Scientist: The target is a Macro domain-containing protein, with this sequence: MLKYKIGDLLQAEVDAIAHCCNCFCTMGSGIAPKIKKEWPEVYAADCATRKGDRTKLGTFTKAIVEDGEFTVYNLYGQYGYSKRDSGIRDLDYDAIFDALDAMGDDVIACGGKTVGLPLIGCGLAGGKWSVVEAMIQETLVAKGLEVTIFKLN

The starting minibinder is: MKEYSYVDFDIKLPESPNGNELEFENKKFKVVIPRPDSFLPPDLSEEEFKERIESLAELLKKLTQ

Folding the sequences together gives this model.
């Protein structure tokens, strides 16, 4: 149910992918600039929300792209992005858990079965992968979704 | 106020106070945005609400050109 693959997440043959967003409409680091360049409508969805709105934590926006074939989720799992400058975690574990849970329900409601993720929340946001992996098991995998984690190497 | 078209988007609005997501759909993509109270305050007049939604549709078009 949970698999690992070396490959490009943006080329994944899955129903949906997700990445962790801050609440400030930046999409400026990690995998986000690549997603923004590939699908400007994903960035547009993020920009349709209010910059700095904490009520986004634990929710998502999404864009359905490629003529309805593919969905990209912006998961609001962190408020800001500046704590890393002080060695402090930006990832909000409660928020990313709630966002993953909500995404899982939405994927199922839309008829999807397969999800691709990066090592979500564990790069610049500072999350510990063992924790986030357990959350993915308890949310997406527990709902019956097939999840593939895409790594560059 | 359910659905209408503006600047090449079909726009689907929330139907109730327990309301749902805003949807903006054209021929190429669909954007789904949860209804955050911070940028769509619940006490807007119908005219003010429509103006905010149409401003948002204009932004989405600009960012996706």
């Amino acid at each position: 149910m949970l698999k690992y693959k070396i490959g490009d997440l943006l080329q994944a043959e899955v129903d949906a992918i997700a990445h962790c967003c801050n609440c400030f409409c930046t999409m400026g680091s990690g995998i986000a600039p690549k997603i923004k360049k590939e699908w400007p409508e994903v960035y547009a969805a993020d920009c349709a929300t209010r910059k700095g709105d904490r009520t986004k934590l634990g929710t998502f926006t999404k864009a359905i792209v490629e003529d309805g074939e593919f969905t990209v989720y912006n998961l609001y799992g962190q408020y800001g992005y500046s704590k890393r400058d002080s060695g402090i975690r930006d990832l909000d574990y409660d928020a990313i858990f709630d966002a993953l849970d909500a995404m899982g329900d939405d994927v199922i409601a839309c008829g999807g079965k397969t999800v691709g993720l990066p090592l979500i929340g564990c790069g610049l946001a500072g999350g510990k992968w063992s924790v986030v992996e357990a959350m993915i098991q308890e949310t997406l995998v527990a709902k019956g979704l097939e999840v593939t984690i895409f790594k560059l190497n | 106020m359910k659905e209408y078209s503006y600047v090449d988007f079909d726009i689907k609005l929330p139907e109730s106070p327990n309301g749902n997501e805003l949807e903006f759909e054209n021929k190429k993509f669909k954007v789904v945005i949860p209804r955050p109270d911070s940028f769509l305050p619940p006490d807007l007049s119908e005219e003010e609400f429509k103006e905010r939604i149409e401003s948002l549709a204009e932004l989405l078009k600009k960012l996706t050109q």

Colleague: All structures and binding effects discussed here are inferred by computation, not observed in experiments.

Scientist: What does V32->H + S38->D do to the binder?

Colleague: It is predicted to impair binding. Binder V32 sits in a strand, lying against target K62 and sharing a backbone hydrogen bond with it, while loop residue S38 hydrogen-bonds to target D53. The mutant has no reliable bound position. Aspartate could repel D53, and histidine favors strands less than valine, but either substitution could be responsible.

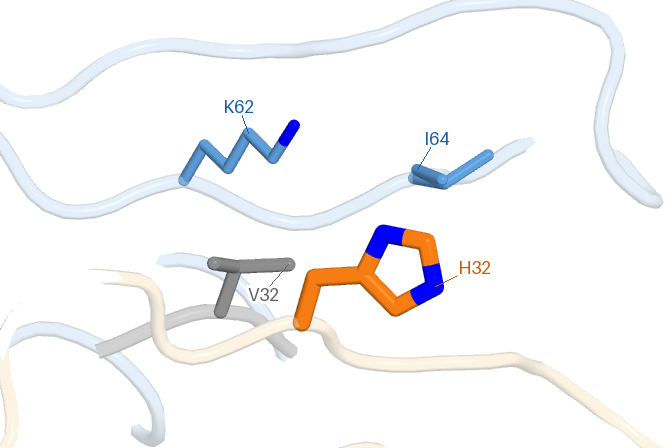
V32->H near target K62 and I64, with the old side chain gray, the new one orange and target residues blue. Only one of the repeated predictions is pictured each time, with dashes for its possible hydrogen bonds; the description keeps to bonds found in a majority of the models.

Scientist: How about V31->L + L60->M?

Colleague: Predicted affinity decreases. In the starting design, strand residue V31 touches target A45 and helix residue L60 touches target A44. Both replacements stay hydrophobic but reach further, which might disturb a close fit against these small alanines. The mutant cannot be placed confidently, so that remains a guess.

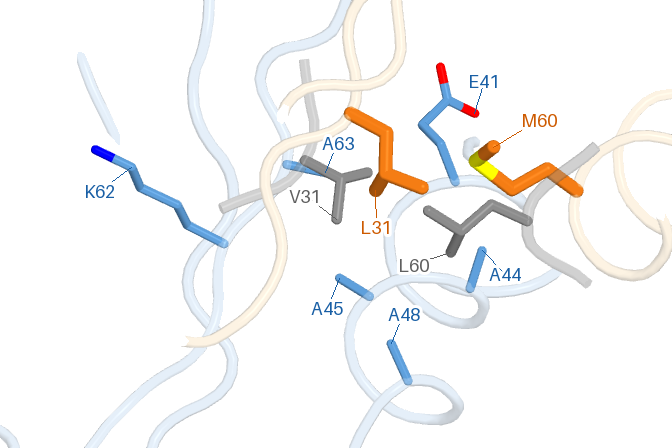
V31->L + L60->M near target E41, A44, A45 and A48.

Scientist: And F29->V + S38->T?

Colleague: This pair is predicted to weaken binding. Valine shrinks the loop side chain resting on target E41, and threonine adds a methyl group beside the hydroxyl that bonds to target D53. With no dependable model of the complex, the effects cannot be separated.

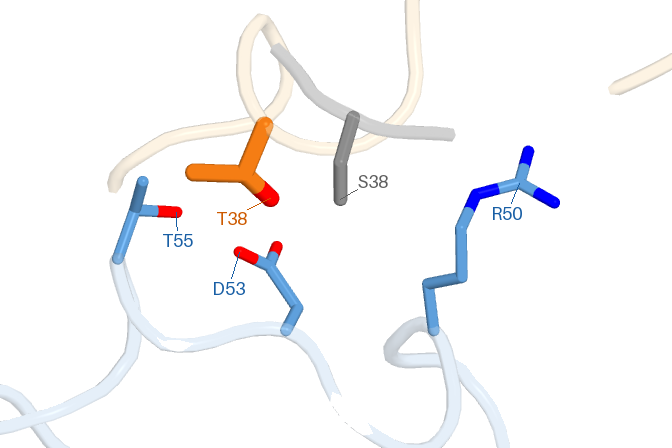
S38->T near target R50, D53 and T55, with the mutant laid onto the earlier design's pose.

Scientist: What happens with V7->L + P36->K?

Colleague: Predicted affinity increases greatly, and this mutant becomes the parent sequence. Neither loop residue had a steady target contact, and L7 still has none. K36, however, hydrogen-bonds to the backbone of target T55. Elsewhere, binder I33 gains contact with target A45, while binder P34 loses its packing on target F60. Replacing rigid proline with a flexible hydrogen-bond donor plausibly helps, though L7 could contribute through the binder's fold.

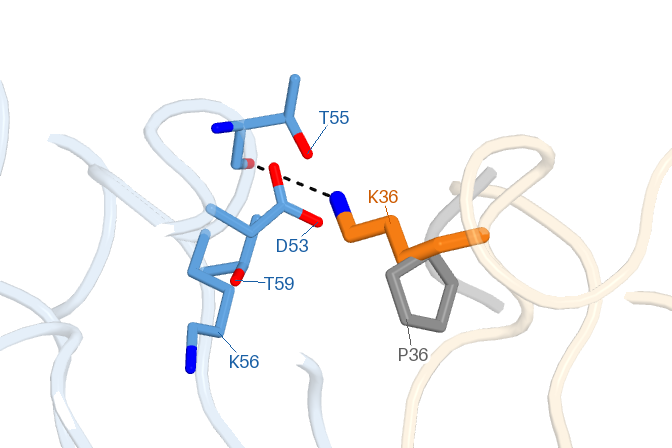
P36->K near target D53, T55, K56 and T59.

Scientist: What about N18->F alone?

Colleague: It is predicted to impair binding. Neither side chain at this loop position touches the target consistently, so the contacts don't explain the loss.

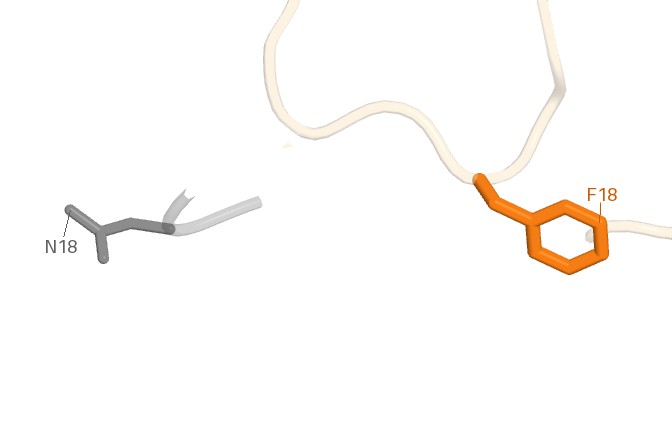
N18->F, with the old binder laid onto the new pose and no target residue close enough to draw.

Scientist: How does K36->Y + L63->M fare?

Colleague: Predicted affinity falls. Y36 makes no lasting contact, so the bond to target T55 is gone, as are the contacts of binder S38 with target D53 and binder I33 with target A45. Binder P34 gains packing on target F60 and T61, and binder F39 on target T49. In the helix, M63 covers target Y43, A44 and C47 just as leucine did. That makes losing the lysine the likelier cause, although it isn't tested alone.

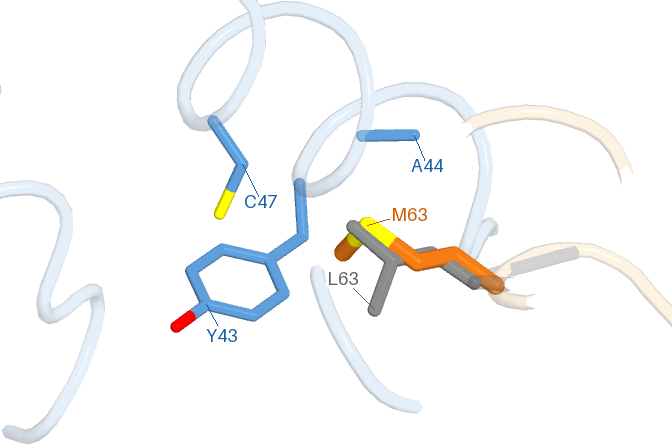
L63->M near target Y43, A44 and C47.

Scientist: What comes of K28->Y + K30->I?

Colleague: A large decrease in predicted affinity. Loop residue K28 only grazes target D67, while strand residue K30 rests on target I64 and pairs with its backbone. Isoleucine might seem a good neighbor for I64, yet no convincing complex emerges. Removing two positive charges near an acidic part of the target may matter.

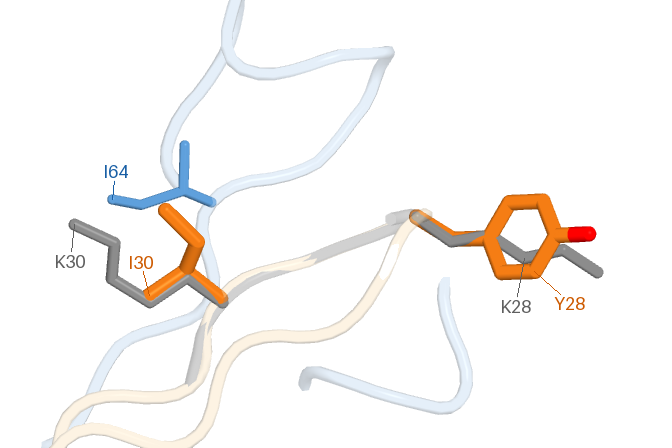
K28->Y + K30->I near target I64.

Scientist: And P34->L?

Colleague: That is predicted to impair binding severely, leaving the binding mode uncertain. In the parent sequence, P34 only brushes target F60 and T61. Its value may lie in shape, since proline restricts the backbone where the strand gives way to a loop, whereas leucine is bulkier and more flexible.

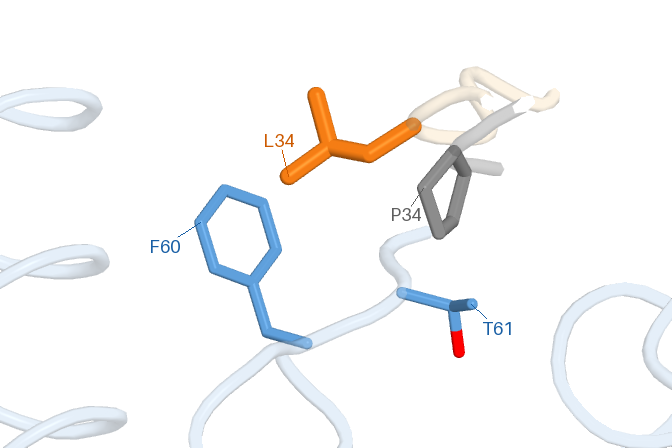
P34->L near target F60 and T61.

Scientist: What does S38->T do by itself?

Colleague: It is predicted to improve binding, and it is carried forward. Serine's bond to target D53 gives way to a bond from the T38 backbone to target R50. The neighboring binder residues join in: the K36 backbone bonds to R50, and D37 pairs with the R50 backbone and leans on target T49. Binder I33 loses target A45. Branched threonine may favor a loop shape that presents its backbone better. The earlier loss with F29->V + S38->T could therefore reflect the valine or the different parent sequence.

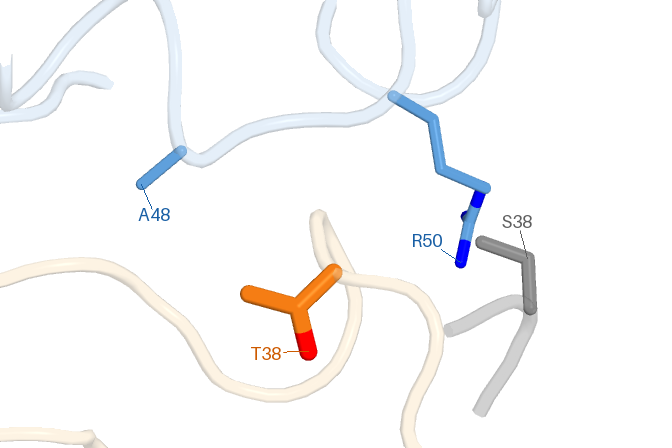
S38->T near target A48 and R50, with the old binder laid onto the new pose.

Scientist: What is the effect of P14->K + F39->Y?

Colleague: Predicted affinity increases, and both substitutions enter the parent sequence. Strand position 14 has no steady target contact before or after. Loop residue Y39 lies against target R50, as phenylalanine did, and binder P34 regains its packing on target F60. Aromatic rings suit arginine's flat, charged group, and tyrosine adds polarity, but neither substitution can be credited alone.

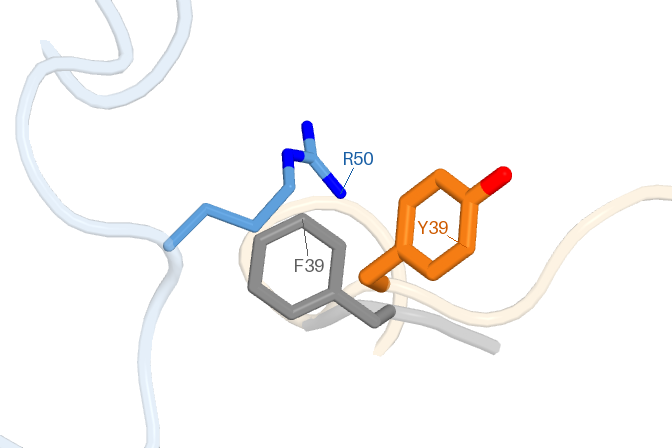
F39->Y beside target R50.

Scientist: How about L56->I?

Colleague: Predicted affinity is essentially unchanged, so L56 stays. Leucine in this helix position sits against target A48, which isoleucine hardly reaches. Meanwhile binder L63 picks up target Y43, perhaps offsetting the looser fit.

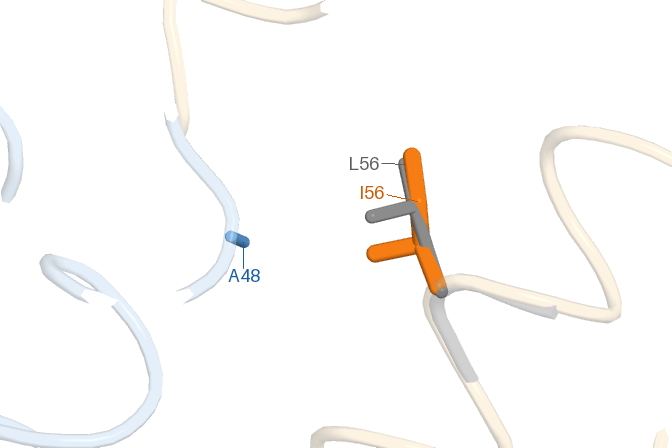
L56->I beside target A48.

Scientist: And K30->W + V32->D?

Colleague: Binding is predicted to suffer badly, and the mutant finds no trustworthy position on the target. Both original residues pair with the target's strand, K30 at I64 and V32 at K62. Aspartate could attract K62, but it is a poor strand former, and tryptophan adds considerable bulk. Either might disrupt the pairing.

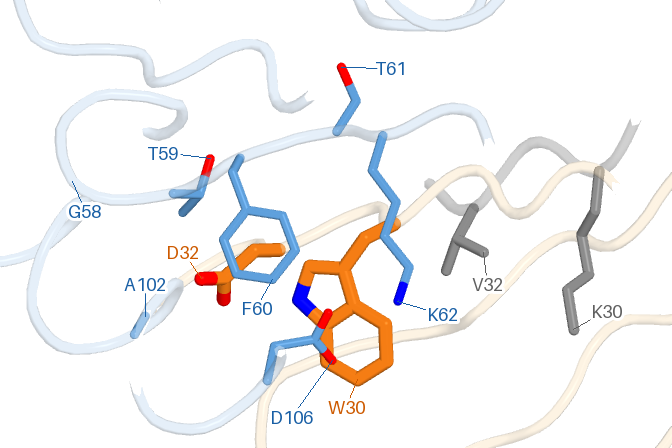
K30->W + V32->D near target F60, T61 and K62, with the mutant laid onto the earlier design's pose.

Scientist: What does L63->F give?

Colleague: Lower predicted affinity. Leucine touches target A44 and C47, and phenylalanine keeps both while adding target Y43. The wider contact doesn't account for the loss, though a rigid ring may fit this helical surface less comfortably.

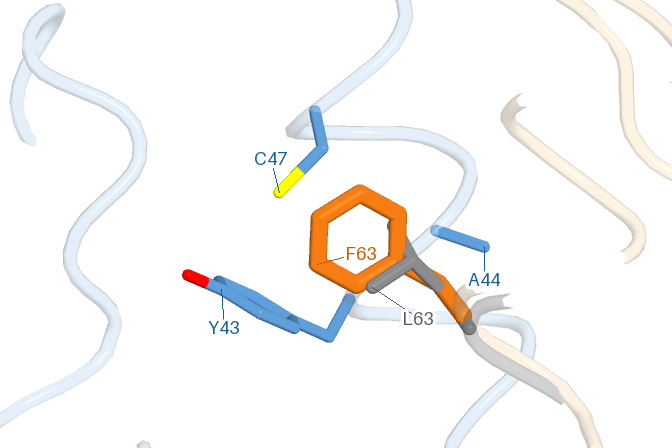
L63->F near target Y43, A44 and C47.

Scientist: What about F29->Y + V31->L?

Colleague: Predicted binding stays about level, and the parent sequence is kept. Y29 rests on target E41 as phenylalanine did. L31 retains valine's contacts with target E41 and A45 and extends to A44 and A63. The unfavorable approach of binder E21 to target D106 disappears, but so does packing of binder P34 on target F60 and binder L59 on target C47. These changes may cancel. Leucine at 31 appears tolerable here, so the earlier loss with V31->L + L60->M may reflect the methionine or the background.

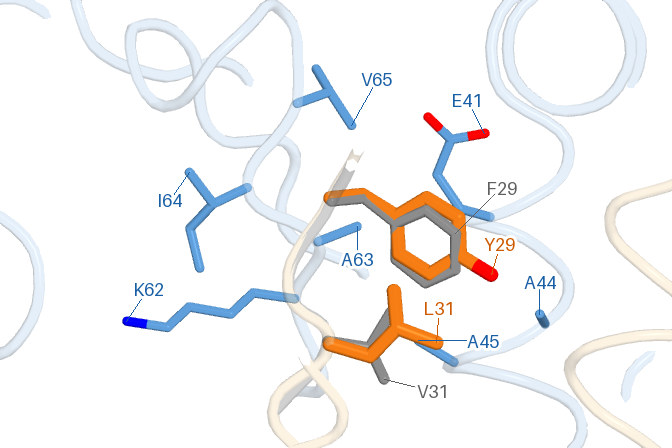
F29->Y + V31->L near target E41, A44, A45 and A63.

Scientist: How does V32->Y do?

Colleague: Predicted affinity drops sharply. Tyrosine keeps the backbone bond and packing with target K62 and also reaches target I64, so the contacts offer no clear reason. Together with the histidine and aspartate mutants, this suggests that the position prefers compact, branched valine.

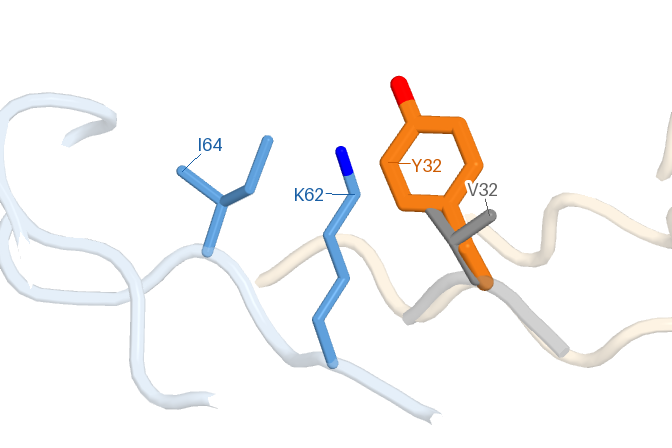
V32->Y near target K62 and I64.

Scientist: And F29->I + T64->N?

Colleague: They are predicted to impair binding greatly. Both positions still touch target E41, and N64, in the binder's helix, adds a hydrogen bond to its backbone. Binder N18 also gains packing and a hydrogen bond at target A102. These gains leave the loss unexplained. Both mutants that remove the ring at 29 fare poorly, hinting that it matters, but each carries another substitution.

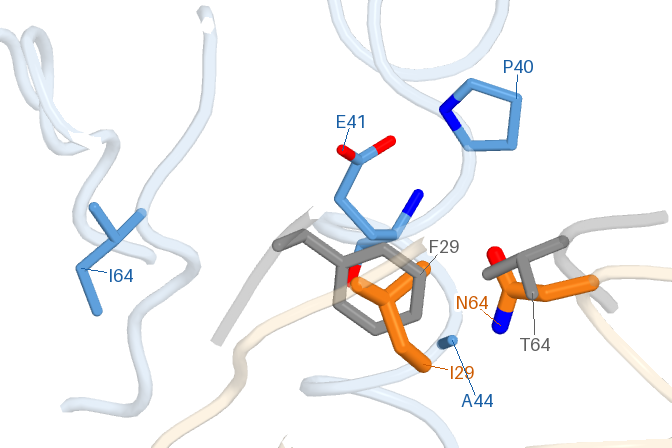
F29->I + T64->N near target P40, E41, A44 and I64.

Scientist: Which design is best overall?

Colleague: The one carrying V7->L + P14->K + P36->K + S38->T + F39->Y. It has a confidently modelled interface and far higher predicted affinity than the start. Its sequence is: MKEYSYLDFDIKLKESPNGNELEFENKKFKVVIPRKDTYLPPDLSEEEFKERIESLAELLKKLTQ

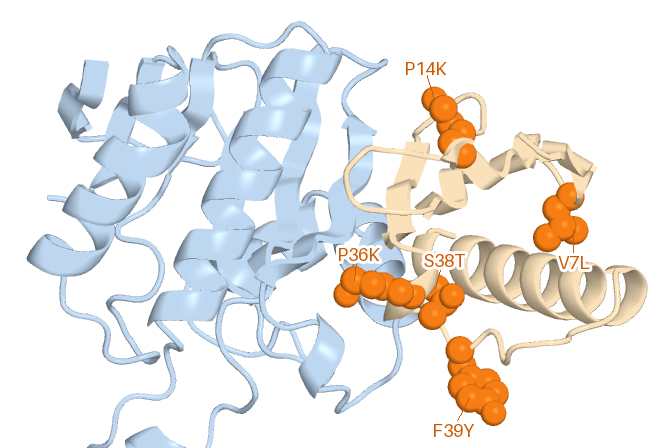
The final complex, with the target pale blue, the binder pale orange and side chains that differ from the start as orange spheres.

Scientist: So what does this target want from a binder?

Colleague: The predictions favor a strand that pairs with the target's backbone at K62 and I64, with lysine at binder position 30 and valine at 32. Beside them, they favor aliphatic side chains at 31 and 33 against target A45, A48 and T61, and proline at 34 by target F60.

In the following loop, they favor K36, D37 and T38, whose backbones bond to target R50, and an aromatic residue at 39 against that arginine. D37 also bonds to target T59. On the binder's helix, leucines at 56, 59, 60 and 63 cover the small target side chains A44, C47 and A48. Binder T64 and, more tentatively, a ring at 29 suit target E41.

The predictions argue against aromatic residues at binder positions 18, 32 and 63, against leucine for P34, and, less certainly, against replacing K30 or K36. Extra contacts alone are a poor guide here, since several mutants touch more of the target and are still predicted to bind less well.